# Shaping an antibody Fv against a carrier domain-containing protein

An aspartate sits on a helix just past a largely nonpolar loop, where it meets both an arginine and a serine of the starting antibody. It belongs to the target, a carrier domain-containing protein from Bacteria candidate phyla.

Target sequence: MQRGILKLTNDEVKELLNHFNLENHKDTPLGNKLGSIDLNLSEVEILLSEDEVETIMDEIGIPVGNITMDSLIQKLSNFMMTLRS

Starting Fv: VH: QVQLQQSGAELARPGASVKLSCKASGYTSPIEVVQWLKQRPGQGLEWIGAILPVLGKTKFTQKFKDKATLTADKSSTTAYMQLSSLASEDSAVYYCARRELSGSSSEYWGQGTTLTVSS VL: QAVVTQESALTTSPGETVTLTCRSSTGAITDGQGANWVQEKPDHLFTGLIGGTSIRMPGVPARFSGSLIGDKAALIITGAQTEDEAIYFCALAHNKLLVFGGGTKLTVL

In silico complex, binder last:
């Protein structure tokens, strides 16, 4: 299982957390990583595996006209393609 | 400039299936969402669903979950929608729309495909 | 099931400012719903105008703008032109699905 560093802006992280229910992932490595993010930073680096990105994308869905969500999904998609290559 | 070419008009009998296509030309971004919409005469647009071809993820309005299947061929930049168990209410013009996932989020529409379901 | 409501028809004149509105049955429109505006001209010619409530798509004339006004999303055409005569659809995200309004027929006389 490959892992990598995903870089997100502060706004993208906030958008992710608006759609990702941390309580449903309490006591998981993914939930702990997302719950510990310092939202005062302008850019955040997150170590993620392919399975963790799949879990994120399954929960946040497909973008439908929110610009920040569009950018988030683009970054997650590019990241997944990099892990799978 | 991205242009979307949709497949030609379809005439089908009730109970049949049809596969509609949407081909992009002049594309520049590998990350896109392809949306599909239905417009019946005298009615507005219905959003059927979308596909993120790079990962094969799909989403549908509940009404269309058992009616429509979305696929894509990334090498030819073509998206497909198959409609099954056709009935008269499926007669409509169907559109594809491509949305680039970027800061500008450009959106391009196909010319539409007319489907007529008649006995 | 969310319903998106738009004016059925509006009439304006060249040079006037016209505002088209978009309302959700579920309450005030939020930034997360990201109102999208699409123009339909004769022979099924669709053009995306505004995404994310206020972001003008590339190539769209500057007279088109979008915003939230009160509980509604708005498409504002500042200095309408005769070629702006068209049907304008609003679309909103609801439960991660896109819901379209019935469209507003804009007449420019």
């Amino acid at each position: 299982m490959q892992r990598g560093i995903l870089k997100l802006t502060n706004d993208e992280v906030k958008e992710l957390l608006n759609h990702f229910n941390l309580e449903n992932h309490k006591d998981t490595p993914l939930g702990n990583k997302l719950g510990s993010i310092d939202l005062n930073l302008s850019e955040v680096e997150i170590l993620l595996s392919e399975d963790e990105v799949e879990t994120i994308m399954d929960e946040i869905g497909i973008p439908v006209g929110n610009i920040t969500m569009d950018s988030l999904i683009q970054k997650l998609s590019n990241f997944m393609m990099t892990l799978r290559s | 400039q991205v242009q979307l070419q949709q497949s030609g008009a379809e005439l089908a009998r009730p109970g049949a299936s049809v596969k509609l296509s949407c081909k992009a030309s002049g594309y520049t971004s590998p990350i896109e969402v392809v949306q599909w919409l239905k417009q019946r005469p005298g009615q507005g647009l219905e959003w059927i669903g979308a596909i993120l071809p790079v990962l094969g993820k799909t989403k549908f309005t509940q009404k269309f979950k058992d009616k429509a299947t979305l696929t894509a061929d990334k090498s030819s930049t073509t998206a497909y929608m198959q409609l099954s168990s056709l009935a008269s209410e499926d007669s409509a013009v169907y559109y594809c729309a491509r949305r680039e996932l970027s800061g500008s989020s450009s959106e391009y529409w196909g010319q539409g495909t007319t489907l007529t379901v008649s006995s | 099931q969310a319903v998106v409501t738009q004016e059925s028809a509006l009439t304006t004149s060249p040079g006037e400012t016209v505002t088209l509105t978009c309302r959700s049955s579920t309450g005030a429109i939020t930034d997360g719903q990201g109102a999208n505006w699409v123009q339909e001209k004769p022979d099924h010619l669709f053009t995306g105008l505004i995404g994310g409530t206020s972001i003008r798509m590339p190539g769209v004339p500057a007279r088109f703008s979008g915003s939230l006004i009160g509980d509604k999303a708005a498409l504002i055409i500042t200095g309408a032109q005769t070629e702006d005569e068209a049907i304008y659809f609003c679309a909103l995200a609801h439960n991660k699905l896109l819901v379209f309004g019935g469209g507003t027929k804009l007449t420019v006389l």

All structures and binding effects described here are computed, not measured. Numbering is sequential along each chain. Binder residues carry the label VH or VL, and unlabelled residues, such as that aspartate, Asp70, are the target's. The starting Fv is the first running best, and swaps carry forward only when a candidate scores above the running best.

## Candidate 1

With alanine in place of VH Val33 and arginine in place of VH Ser105, the candidate scores below the running best. The arginine, in CDR-H3, turns a hydrogen bond to Asp70 into a salt bridge and lies against Ile67. The alanine, in CDR-H1, only grazes Ile62 and Pro63, and losing valine's packing there may outweigh that gain.

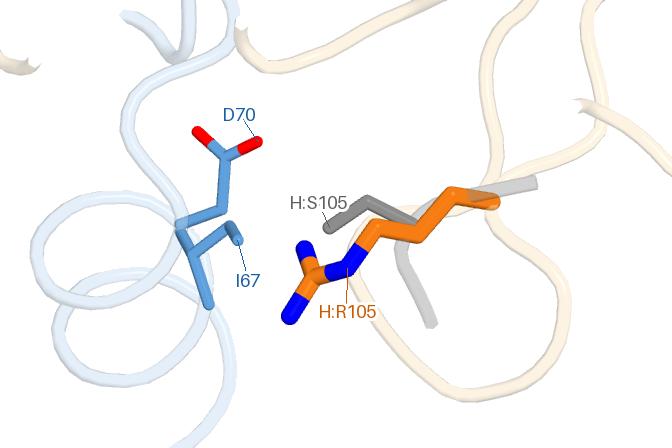
Arginine (orange) in place of VH Ser105 (gray), with target residues Ile67 and Asp70 in blue. The close-ups each come from a single predicted structure, whose polar contacts are dashed; the text goes by what most predictions agree on, which may be fewer bonds.

## Candidate 2

Alanine in place of VH Leu52 and lysine in place of VH Gly103 give a poorer predicted binder. The alanine, in CDR-H2, settles against Ile62, while the lysine finds no lasting partner. The pose shifts, and the likely cost is that VH Val33 leaves Pro63 and VH Leu101 leaves both Pro63 and Ile73.

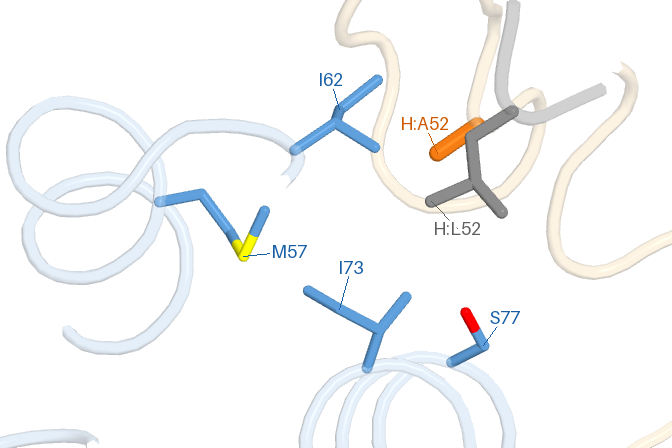
Alanine in place of VH Leu52, with Met57, Ile62, Ile73 and Ser77.

## Candidate 3

Phenylalanine in place of VH Leu101, paired with serine in place of VL Gly52, scores below the running best. The ring keeps Asp70 and Gln74 but trades nonpolar Pro63 and Ile73 for Ser71. The serine hydrogen-bonds to the Ile67 backbone, apparently without making up for the lost hydrophobic fit.

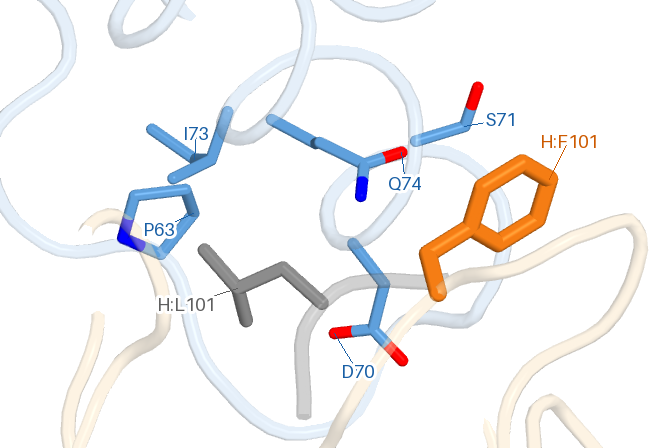
Phenylalanine in place of VH Leu101, with Pro63, Asp70, Ser71, Ile73 and Gln74.

## Candidate 4

This candidate has valine in place of VH Leu52 and glutamine in place of VL Gly34, and is a poorer predicted binder. Valine rests on Ile62 and Ile73, while glutamine reaches Asn66 and the Ile67 backbone. VH Leu101 again loses Pro63, a possible cost among changes that otherwise look helpful.

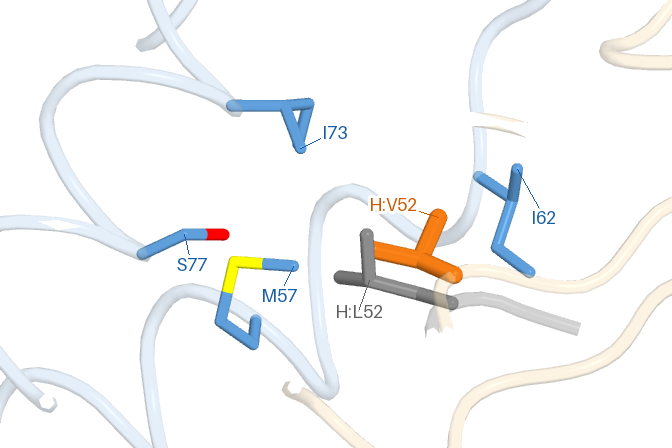
Valine in place of VH Leu52, with Met57, Ile62, Ile73 and Ser77.

## Candidate 5

Arginine in place of VH Lys57, with glycine in place of VL Ala93, scores above the running best, and both swaps carry forward. The arginine, in CDR-H2, keeps lysine's salt bridges to Glu54 and Asp58 and also leans on Met57. Its broad, flat charged group plausibly suits a helix face that mixes acidic and nonpolar side chains. The glycine merely gives up a faint contact with Val64, though its effect cannot be separated.

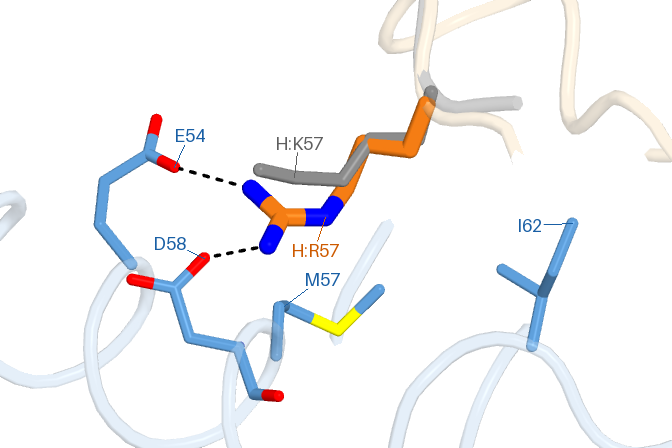
Arginine in place of VH Lys57, with Glu54, Met57, Asp58 and Ile62.

## Candidate 6

Tryptophan in place of VH Leu101 and valine in place of VH Ser102 make a poorer predicted binder. Tryptophan, like phenylalanine earlier, loses Ile73, which suggests that a branched side chain fits here better than a ring. The valine loses serine's light touch on Gln74.

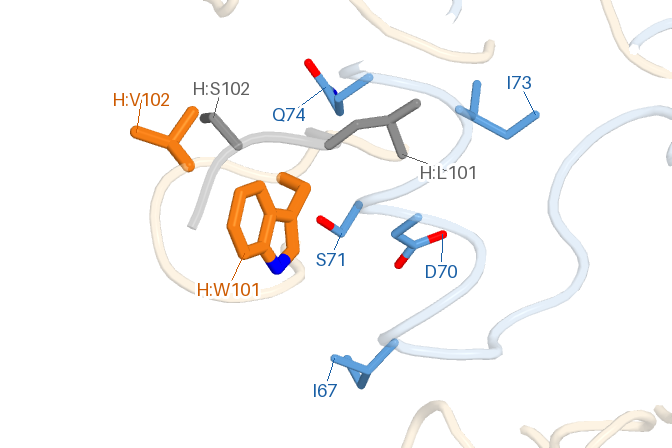
Tryptophan in place of VH Leu101 and valine in place of VH Ser102, with Asp70, Ile73 and Gln74.

## Candidate 7

With proline in place of VH Ser105 and serine in place of VL Gly51, the candidate scores about level with the running best. Proline exchanges the Asp70 hydrogen bond for contact with Ile67, and the new framework serine only brushes Gly65 and Ile67. That hydrogen bond therefore seems replaceable.

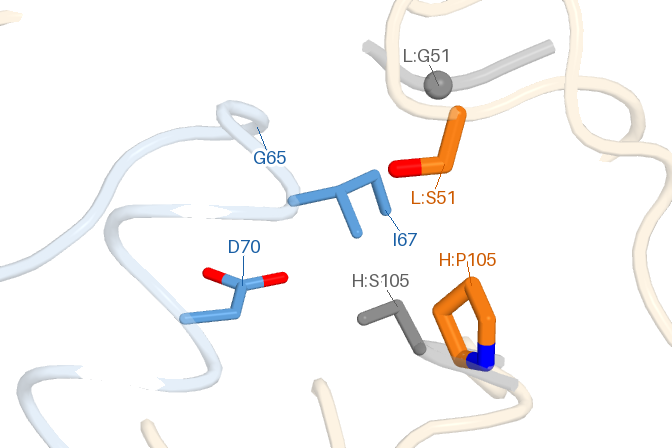
Proline in place of VH Ser105 and serine in place of VL Gly51, with Gly65, Ile67 and Asp70.

## Candidate 8

Asparagine in place of VH Ser105 and arginine in place of VH Ser106 leave predicted binding about the same. Asparagine keeps the hydrogen bond to Asp70 and adds contact with Ile67, to no evident benefit. Neither side chain at VH position 106 engages the target steadily.

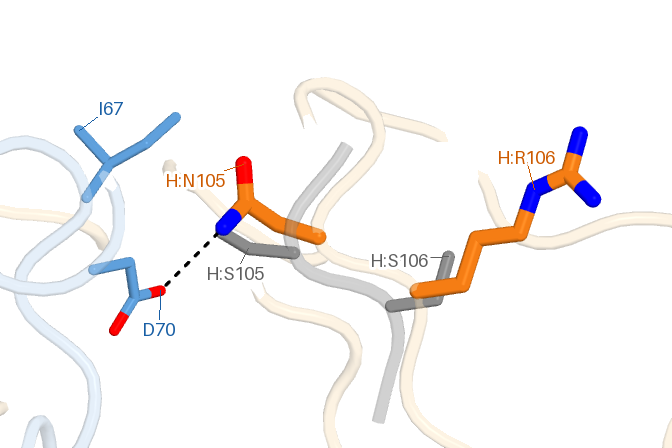
Asparagine in place of VH Ser105 and arginine in place of VH Ser106, with Ile67 and Asp70.

## Candidate 9

Glutamate in place of VH Arg99, with leucine in place of VL Gln33, scores far below the running best. The salt bridge from CDR-H3 to Asp70 gives way to a pair of neighbouring negative charges. Since VL position 33 has no stable contact before or after, charge reversal is the probable cause.

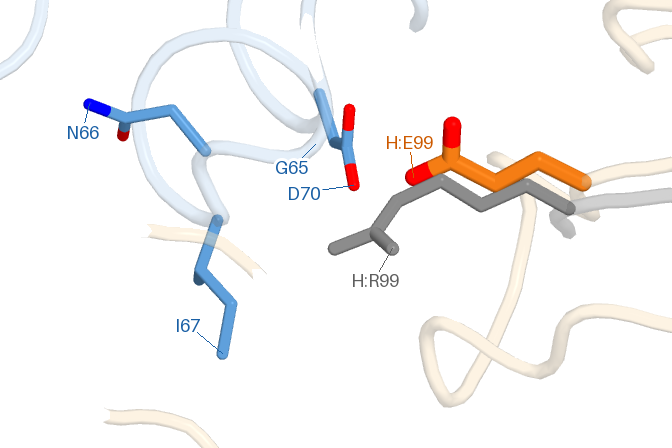
Glutamate in place of VH Arg99, with Gly65, Asn66, Ile67 and Asp70.

## Candidate 10

Carrying isoleucine in place of VH Val33 and arginine in place of VH Ser105, the candidate roughly ties the running best. Isoleucine reaches Pro63, which valine no longer holds in the running best. Arginine meets Ile67 but forms no bond to Asp70. The contrast with candidate 1 hints that alanine was the liability there, although the backgrounds differ.

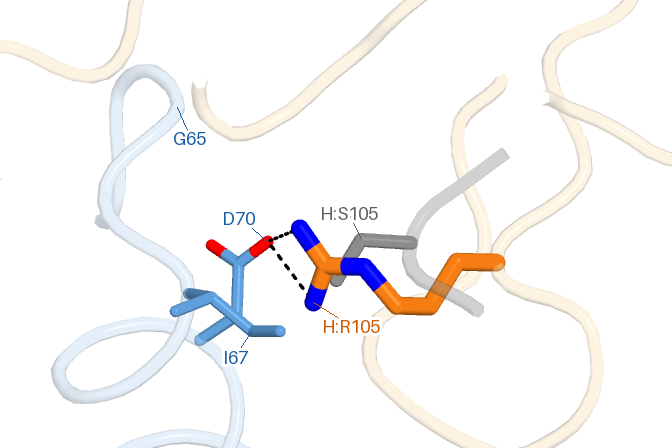
Arginine in place of VH Ser105, with Gly65, Ile67 and Asp70.

## Candidate 11

Phenylalanine in place of VH Arg57 and aspartate in place of VH Ser105 yield a poorer predicted binder. The ring lies against Glu54 and Met57 but cannot form arginine's salt bridges. The aspartate puts a like charge beside Asp70, where serine had a hydrogen bond. Either mismatch with this acidic surface could be responsible.

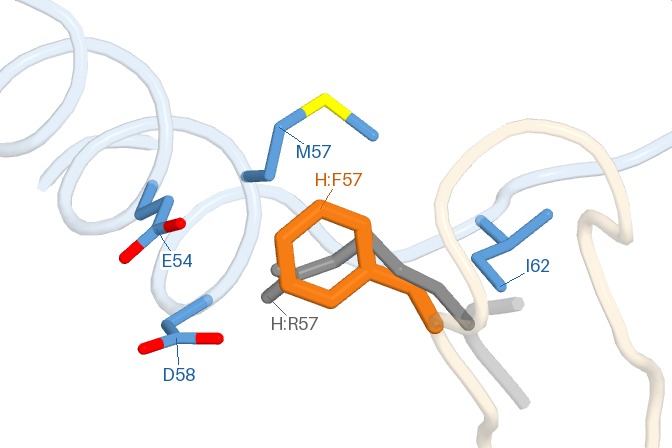
Phenylalanine in place of VH Arg57, with Glu54, Met57, Asp58 and Ile62.

## Candidate 12

With phenylalanine in place of VH Leu55 and tyrosine in place of VL Gly52, the candidate is a better predicted binder and becomes the running best. Phenylalanine keeps leucine's contacts with Ser77 and Met80 and extends to Val53, Met57 and Leu76, a hydrophobic patch formed by helices.

In CDR-L2, glycine offered a backbone hydrogen bond to Gly65. Tyrosine instead covers Gly65, Asn66, Ile67 and Asp70, and hydrogen-bonds to Asp70. Elsewhere, the VH Val54 backbone gains a hydrogen bond to Arg84, while VL Ile55 loses Ile67. Both rings plausibly help by covering more target surface.

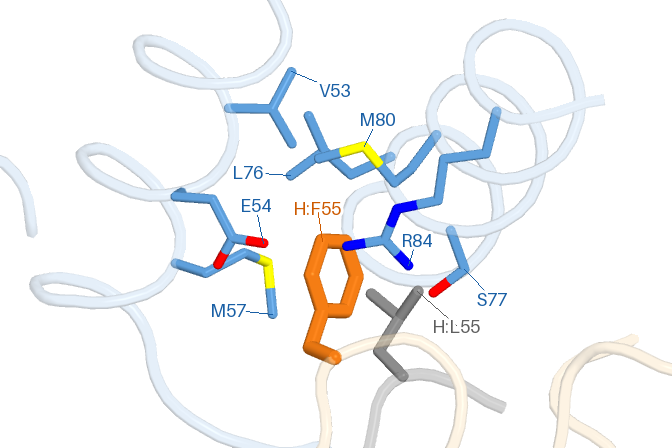
Phenylalanine in place of VH Leu55, with Val53, Met57, Leu76, Ser77 and Met80.

## Candidate 13

Glycine in place of VL Tyr52, along with aspartate in place of VL Asn95, scores below the running best. Glycine only skims the target loop and has no hydrogen bond to Asp70. VL position 95 makes no steady contact in either form, so the result points to the tyrosine's value, though the added charge may also matter.

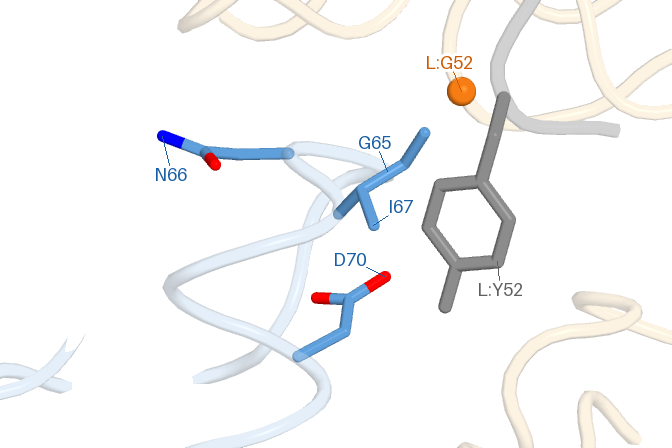
Glycine in place of VL Tyr52, with Gly65, Asn66, Ile67 and Asp70.

## Candidate 14

Threonine in place of VH Ser102 and isoleucine in place of VL His94 make little difference to predicted binding. Threonine grazes Gln74 just as serine does, and VL position 94 remains without a target partner. Both appear peripheral.

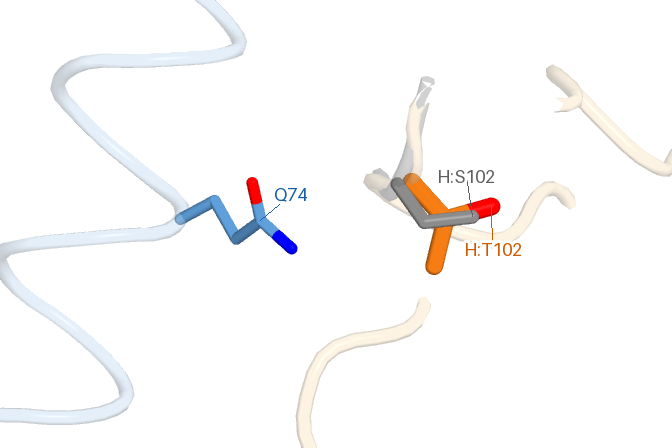
Threonine in place of VH Ser102, with Gln74.

## Candidate 15

Leucine in place of VH Ile31 and histidine in place of VH Val54 produce a far poorer predicted binder. Leucine retains isoleucine's contacts and adds Met81. Histidine keeps only Met81, losing Ser77, Met80 and the backbone hydrogen bond to Arg84. Nearby, VH Phe55 loses Val53 and Leu76, and VH Arg57 its salt bridge to Glu54. The histidine may thus unseat much of CDR-H2.

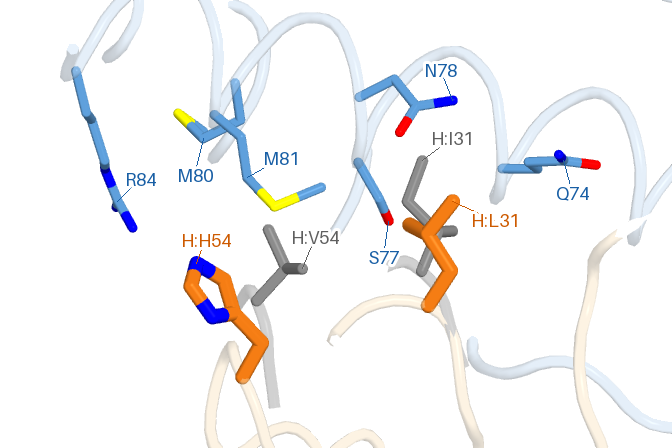
Leucine in place of VH Ile31 and histidine in place of VH Val54, with Gln74, Ser77, Met80, Met81 and Arg84.

## Candidate 16

Given aspartate in place of VH Val54 and glycine in place of VL Gln33, the candidate scores far below the running best. Aspartate hardly reaches Met81 and Arg84, and VH Phe55 and VH Arg57 suffer the same losses as in candidate 15. The glycine alters only faint contacts. The repeated pattern suggests that this methionine-rich surface favors a compact, nonpolar side chain.

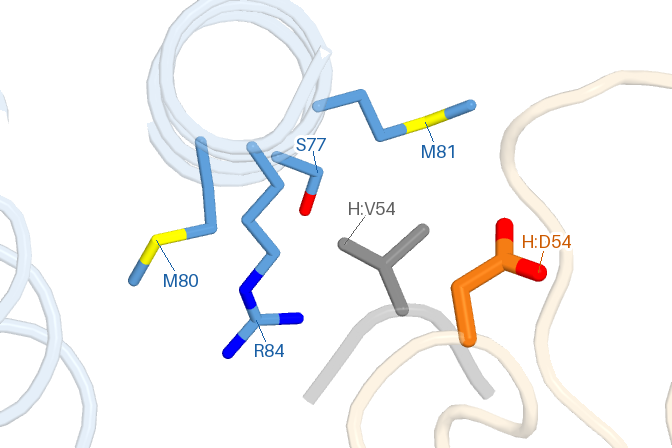
Aspartate in place of VH Val54, with Ser77, Met80, Met81 and Arg84.

## Candidate 17

Tyrosine in place of VH Phe55, with arginine in place of VL Leu97, gives a far poorer predicted binder. Tyrosine loses Val53 and Leu76, and VH Arg57 no longer rests on Met57 and Asp58. The added hydroxyl probably sits badly in the hydrophobic patch. The new arginine brushes Val64 as leucine did, but its charge could contribute.

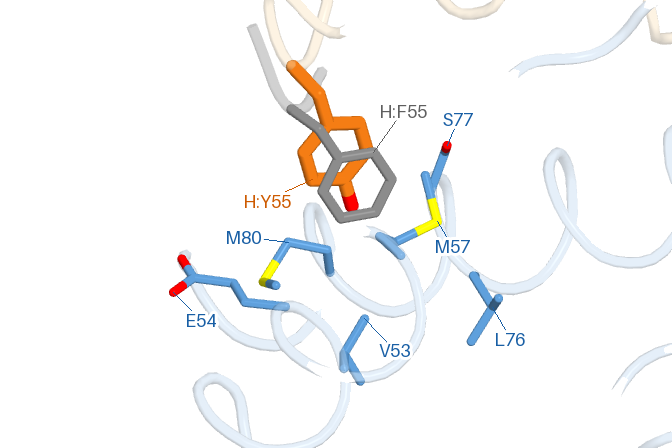
Tyrosine in place of VH Phe55, with Val53, Met57, Leu76, Ser77 and Met80.

## Candidate 18

With tyrosine in place of VL Gly34 and proline in place of VL Leu97, the candidate scores below the running best. Tyrosine spreads over Gly65, Asn66 and Ile67, and proline keeps a marginal contact with Val64. However, hydrogen bonds from VL Gly32 to Asn66 and from VL Lys96 to the Glu59 backbone disappear, perhaps because the swaps reshape CDR-L1 and CDR-L3.

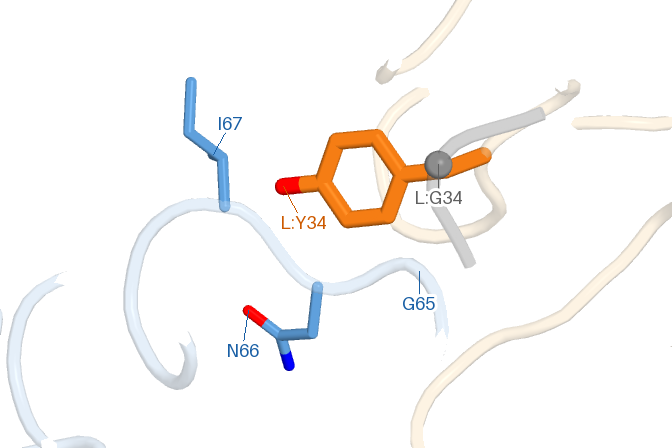
Tyrosine in place of VL Gly34, with Gly65, Asn66 and Ile67.

## What the target wants

Candidate 12 is the overall best, a far better predicted binder than the start, with a confidently modelled interface. It has arginine in place of VH Lys57, phenylalanine in place of VH Leu55, tyrosine in place of VL Gly52 and glycine in place of VL Ala93.

Final Fv: VH: QVQLQQSGAELARPGASVKLSCKASGYTSPIEVVQWLKQRPGQGLEWIGAILPVFGRTKFTQKFKDKATLTADKSSTTAYMQLSSLASEDSAVYYCARRELSGSSSEYWGQGTTLTVSS VL: QAVVTQESALTTSPGETVTLTCRSSTGAITDGQGANWVQEKPDHLFTGLIGYTSIRMPGVPARFSGSLIGDKAALIITGAQTEDEAIYFCALGHNKLLVFGGGTKLTVL

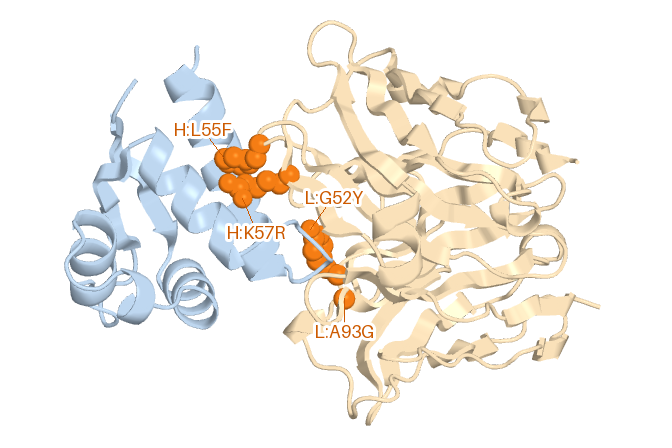
The final complex, with the target pale blue, the binder pale orange and side chains that differ from the start as orange spheres.

Because the swaps come in pairs, individual preferences are inferred. In CDR-H2, the predictions favor compact, nonpolar VH Val54 against Met80 and Met81, a purely hydrophobic ring at VH Phe55 reaching Val53 and Leu76, and positive VH Arg57 beside Glu54 and Asp58.

Around Asp70, they favor a salt bridge from VH Arg99, branched VH Leu101 against Pro63 and Ile73, and VL Tyr52 lying along the loop while hydrogen-bonding to the aspartate. VH position 105 tolerates several neutral or positive side chains.

The predictions disfavor negative charge near Asp70, rings at VH position 101, polar groups at VH positions 54 and 55, and loss of the charge at VH position 57. More tentatively, they argue against shrinking VH Val33 or VH Leu52, or enlarging VL Gly34.